Side-chain replacements in a nanobody against a bacterial CYTH domain-containing protein

The target was a bacterial CYTH domain-containing protein: MFEVEKKFILSESDIAHLVGDADFVSEKTFTDTYYDTPEFALTKNDIWLRKRGNDFELKLPMHLGDKNFSQQYQEIEGEEKIREIFAIATINDFESDINAFGYKPFCNCVTTRKKYKKEGFVIDLDSVVYDDKSTYNIVEIELLVEEKKQMADALEKIEKFAQKNGLKNMPIRGKVIEYLLRSKSEHYHALVEAGVVVE

The starting binder was a nanobody, numbered sequentially rather than by an antibody scheme: QVQLQESGGGLVQPGGSLRLSCAASGDVSNIFYEGWYRQSPGKQRELVATILMGVITNHVYSVKGRFTISRENAKNAWYLQMNSLKPEDTGVYYCHAIDFDLRDSWGQGTQVTVSS

Co-folded model of the target and the binder:
Amino acid sequence: MFEVEKKFILSESDIAHLVGDADFVSEKTFTDTYYDTPEFALTKNDIWLRKRGNDFELKLPMHLGDKNFSQQYQEIEGEEKIREIFAIATINDFESDINAFGYKPFCNCVTTRKKYKKEGFVIDLDSVVYDDKSTYNIVEIELLVEEKKQMADALEKIEKFAQKNGLKNMPIRGKVIEYLLRSKSEHYHALVEAGVVVE
Amino acid sequence: QVQLQESGGGLVQPGGSLRLSCAASGDVSNIFYEGWYRQSPGKQRELVATILMGVITNHVYSVKGRFTISRENAKNAWYLQMNSLKPEDTGVYYCHAIDFDLRDSWGQGTQVTVSS
């Protein structure tokens, strides 16, 4: 199964219109911490190492034949797989070992996610609070597909659904890129120079 | 499916060098991880070095500074340059790949023997 998503920033009235007739699924709060080296070795290559609650995950960019579609990711879950990928021996707990290896936290945020379903789409309303108490509210519209070749068609369906609901198709930064723009300017510009962030 | 074949093993004196090669065939475009493992007699197979997304290389502590993993994109091949070899490096060396469907592929192994 592959997850295809697109991000939006909406007013309260647009949100009410979008989800007012949608099926509520859940509300969850989770803490995310992202890790990289001082040289930005992972994120410069569009690789993302994340702790969510007590679980670690590695996101790898997917080649879909066009580098402009590198916004979709394969998710690798579990400490054992991540240790294998990075050749990190088990000496202490996982977090201690990745820190000793050079992977240090650079972004920590708390997200409260309200999830809805409408017309086969999944709608996530994310309220993000960063360590400095600043906020970022973002909406994600998602589809699951069974095969990698279906991802481009799914993105088109998401865009048509968004347009039908009065949403504008604009480039929207994810929560981590937004944090970097606000608070980690050197890191942000390194990703722009590497082509990971497009302005 | 990916098929892997190692070459370059052999007998070498302590302090010597060898270069192992892994040739990949089949659906090689779906590989995101390449690696080398080794197995000493009576021990479990252990990781030696890795490449992630063709760009990030890592080596286990016991070989760092002596072994170097590398990749040749045009040939769908990766290598393990082994310098300053020690008797404890003796074992069967296996190349390893993981694809985006999370399938593991292994070679048949090549023997490396370090002895005087």

All structures and outcomes below reflect how a computational model saw the interface, and none was measured in a laboratory.

The first variant, N58T in the binder's CDR2, came out far behind the starting design in the prediction. Threonine kept the asparagine's contacts with target F86 and F101 and added A87, but binder Y33 lost its contact with target E84, as did binder I56 with target L42. The branched side chain may have shifted the neighbouring interface. The starting design remained the baseline, the best design so far and the parent of the next variant.

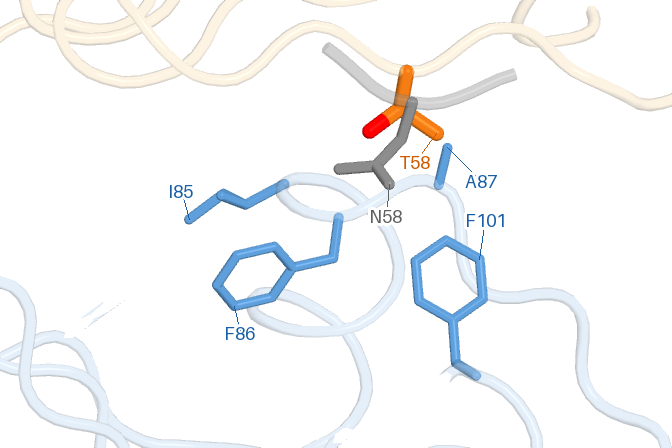
Binder N58T beside target I85, F86, A87 and F101, with the old side chain gray, the new one orange and target residues blue. Throughout, dashed lines are the polar contacts of just the one model drawn; the description keeps to bonds found in a majority of the models.

T50S, also in CDR2, fell far behind the baseline. Threonine had packed against target I85 and hydrogen-bonded to its backbone, whereas serine only grazed it, suggesting that the methyl group both supplied packing and oriented the hydroxyl. Binder N58 also lost target F101, and a new salt bridge between binder D104 and target K81 did not compensate.

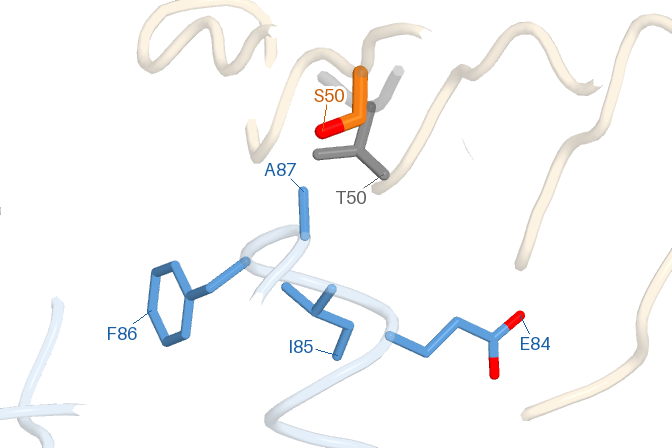
Binder T50S beside target E84, I85, F86 and A87.

With F32L in CDR1, the design came out far behind. Phenylalanine had rested against target L60, and the leucine variant could not be placed reliably on the target. The larger, flat ring may have been needed, but there were no dependable new contacts to examine.

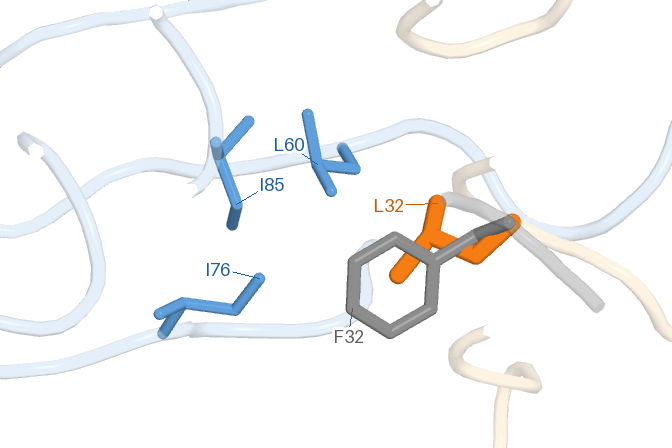
Binder F32L with target L60, I76 and I85.

The prediction put L52I, in CDR2, far behind. Leucine had reached target I47, L60, I85 and F86, while isoleucine retained only I85 and F86. Branching nearer the backbone apparently left part of this hydrophobic patch uncovered. New packing of binder F32 against target I85 and a hydrogen bond from binder Y33 to the target E84 backbone did not offset the loss.

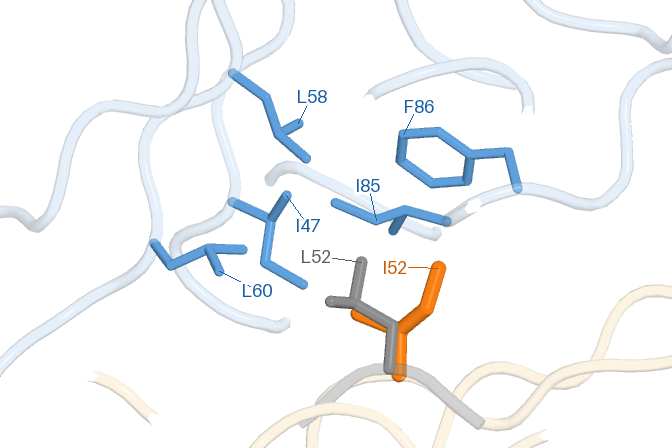
Binder L52I among target I47, L58, L60, I85 and F86.

I56L in CDR2 finished about level with the baseline and was not kept. Isoleucine had packed against target L42, whereas leucine only brushed A41 and L42. Close packing on that spot therefore seemed to matter little.

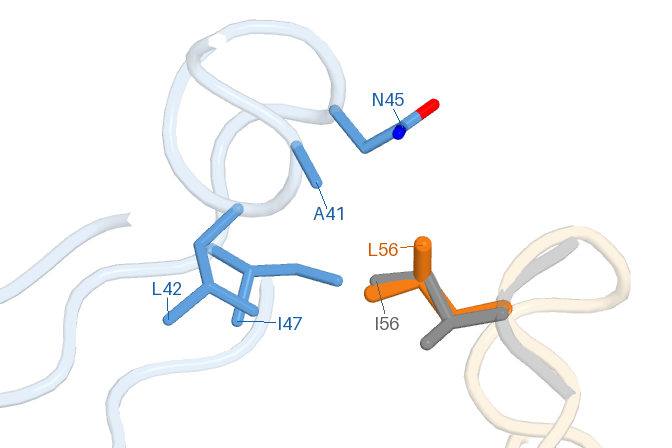
Binder I56L near target A41, L42, N45 and I47.

N58S came out ahead in the prediction and became the new baseline. Serine gave up the asparagine's contact with target F101, stayed against F86 and formed a hydrogen bond to the F86 backbone. A small, unbranched side chain probably let the hydroxyl approach the main chain, since threonine had offered a hydroxyl here without making that bond.

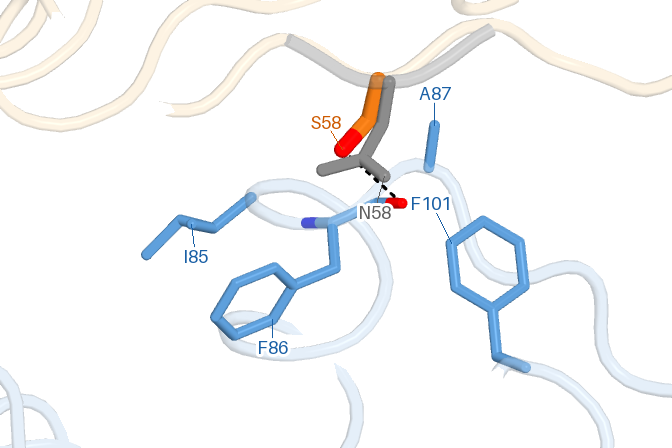
Binder N58S beside target I85, F86, A87 and F101.

On this background, Y33R in CDR1 ended far behind. Tyrosine had lain against target I85, and arginine kept that contact while adding a hydrogen bond to the target E84 backbone. The contacts did not explain the result, although a flexible, charged chain may cover an isoleucine less well than a ring does.

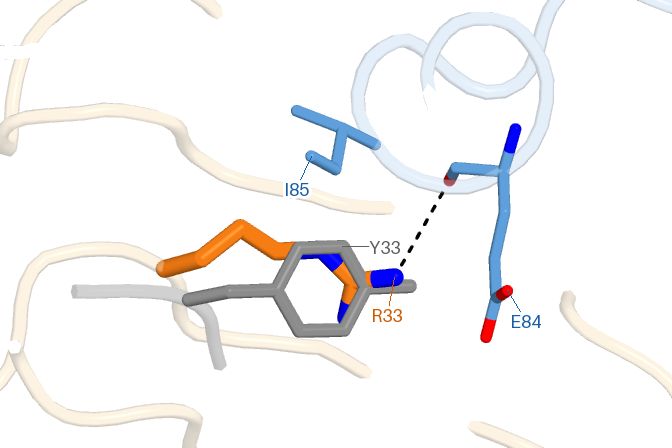
Binder Y33R with target E84 and I85.

The CDR3 pair F100Y and L102I came out behind the baseline. Binder F100 had contacted target M62, L64 and Q74. Tyrosine exchanged L64 for P61 and H63 and hydrogen-bonded to the P61 backbone. At binder position 102, light contact with target Q74 and I76 became firmer packing against Q74 alone. These gains gave no clear reason for the decline, which could not be assigned to either replacement.

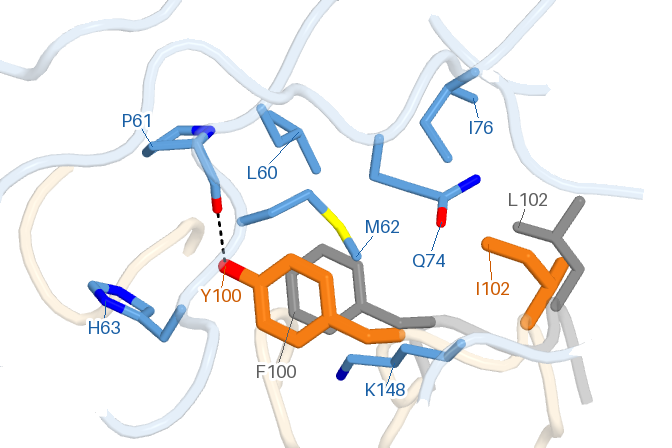
Binder F100Y and L102I with target L60, P61, M62, H63, Q74 and I76.

Together, E34V in CDR1 and D99T in CDR3 moved the design ahead, and both joined N58S in the baseline. Neither position had a persistent target contact before or after, but binder I56 gained packing against target F86. Exchanging two acidic side chains for neutral, branched ones may have helped indirectly, through loop shape or overall charge. Their separate contributions were not isolated.

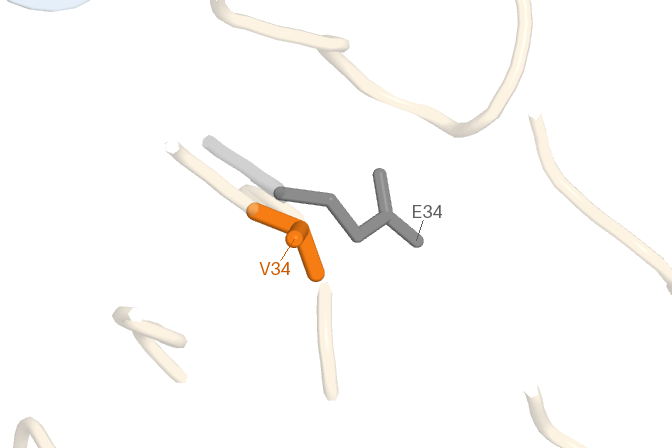
Binder E34V, with no target residue close enough to be drawn.

Combining I56M with S58T left the variant far behind the new baseline. Methionine kept the isoleucine's contact with target F86 and extended to L42 and Y103. Threonine lay against target F86, A87 and F101 but lacked the serine's backbone hydrogen bond, and binder T50 lost its packing against target I85. The earlier N58T result made threonine a plausible cause, without clearing methionine.

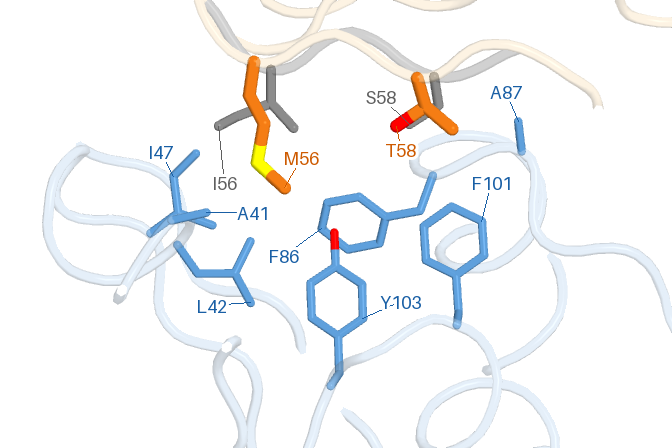
Binder I56M and S58T with target L42, F86, A87, F101 and Y103.

A variant carrying F32L and F100K also came out far behind. Binder F32 had spanned target L60 and I76, but leucine reached only L60. Lysine preserved the hydrogen bond from the binder backbone to target Q74 while losing the ring's packing against target L60, M62 and Q74. The loss of aromatic surface probably outweighed a new hydrogen bond from binder H96 to target E84 and new packing of binder L102 against target I76.

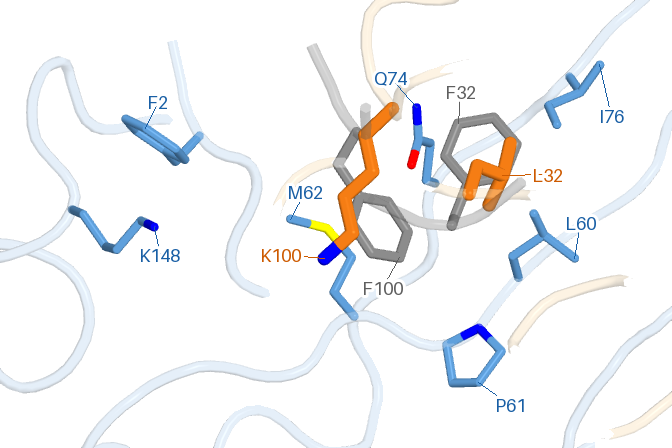
Binder F32L and F100K with target L60, P61, M62, Q74 and I76.

S58D with F100N trailed the baseline by a wide margin. The model found no reliable arrangement for the complex, whereas binder S58 had engaged target F86 and binder F100 had covered target L60, M62 and Q74. A charge beside the first patch, a small polar group on the second, or both could have been responsible.

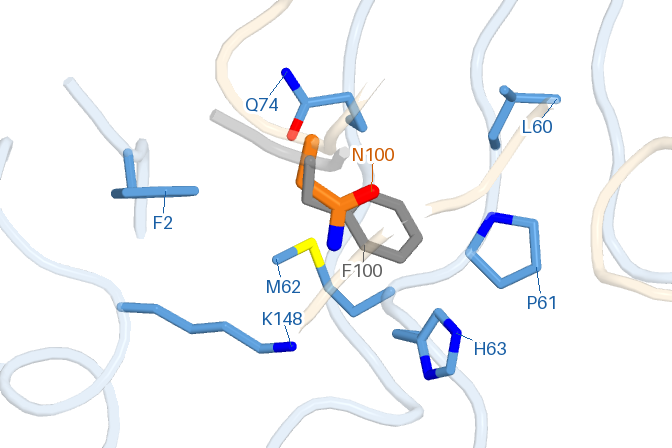
Binder F100N with target L60, P61, M62, H63 and Q74.

H59M in CDR2 and D101L in CDR3 together left the prediction essentially unchanged and were not carried forward. Methionine, like histidine, only skimmed target A87. Binder position 101 traded a faint contact with target F2 for a hydrogen bond from its own backbone to target Q74, and binder F100 gained target P61. The added contacts brought no evident net benefit.

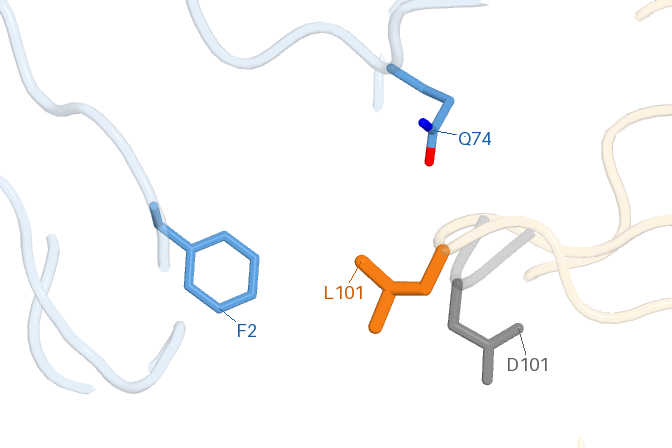
Binder D101L near target F2 and Q74.

Pairing I56T with F100Y put the design far behind. Threonine only loosely approached target N45, I47 and F86, where isoleucine had packed against F86. Tyrosine hydrogen-bonded to the backbone of target P61 and H63 and contacted P61, M62 and Q74, but its own backbone no longer bonded to Q74. Both it and binder M53 lost target L60. Polar contacts seemed a poor exchange for hydrophobic packing, though the two effects could not be separated.

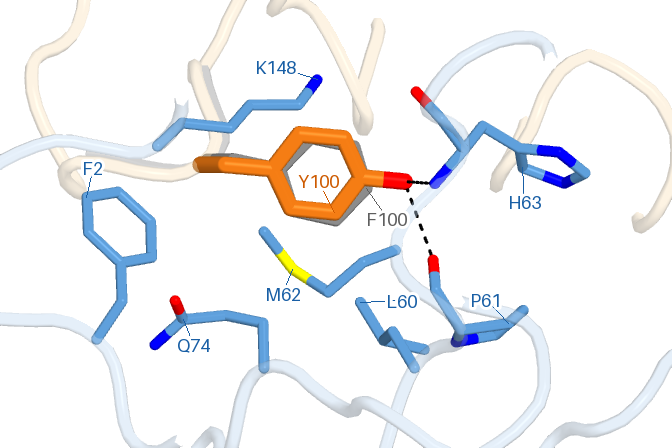
Binder F100Y with target L60, P61, M62, H63 and Q74.

I56D alone came out far behind. Isoleucine had sat against target F86, and with aspartate the binder's placement became uncertain. Because leucine had been tolerated on an earlier baseline, the likely difficulty was a charge beside a nonpolar surface.

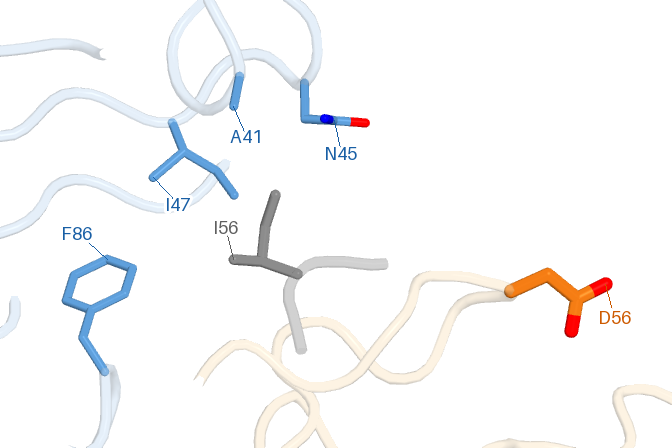
Binder I56D, laid onto the earlier design's pose, with target A41, N45, I47 and F86.

N30E in CDR1 with M53Q in CDR2 came out roughly even with the baseline, which was retained. Glutamate turned a marginal contact with target K148 into packing and a salt bridge. Glutamine kept the methionine's contact with target I47 but replaced packing against L60 and P61 with a hydrogen bond to the P61 backbone. A gain and a loss may have cancelled, or both may have been small.

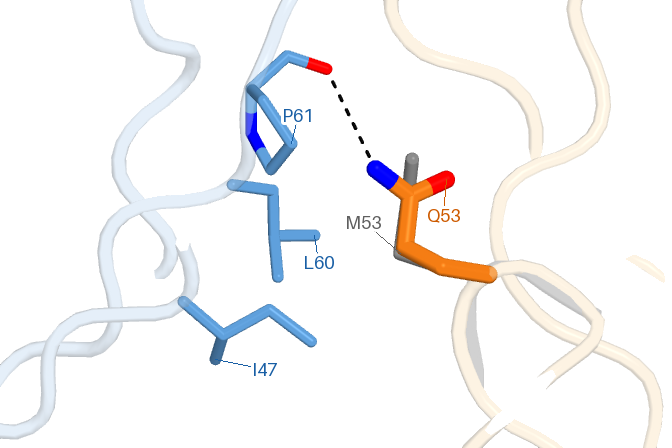
Binder M53Q beside target I47, L60 and P61.

The best design overall carried E34V, N58S and D99T, and it came out far ahead of the starting design, with a confidently predicted interface. Its sequence was: QVQLQESGGGLVQPGGSLRLSCAASGDVSNIFYVGWYRQSPGKQRELVATILMGVITSHVYSVKGRFTISRENAKNAWYLQMNSLKPEDTGVYYCHAITFDLRDSWGQGTQVTVSS

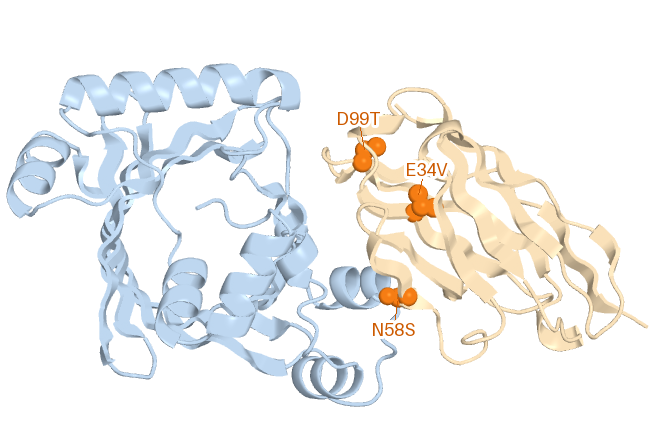
The final complex, with the target pale blue, the binder pale orange and side chains that differ from the start as orange spheres.

The predictions favored a binder that covered the target's hydrophobic surface at I47, L60, I85 and F86 with closely fitting side chains. On the binder, this meant leucine at 52, aromatic rings at 32 and 33, and a nonpolar residue at 56. Phenylalanine at 100, facing target L60, M62 and Q74, also appeared preferable, although it was only replaced in pairs. Threonine at 50 and serine at 58 supplied hydrogen bonds to the backbone of target I85 and F86, respectively, while the untested framework residues Y37 and L47 engaged target E84. Away from direct contact, valine at binder 34 and threonine at 99 were jointly favored over acidic residues.

The predictions disfavored threonine at binder 58, isoleucine at 52, loss of the methyl group at 50, and the charged residues tried at 33 and 56. Extra hydrogen bonds or salt bridges did not put a variant ahead when packing on the central hydrophobic surface was lost.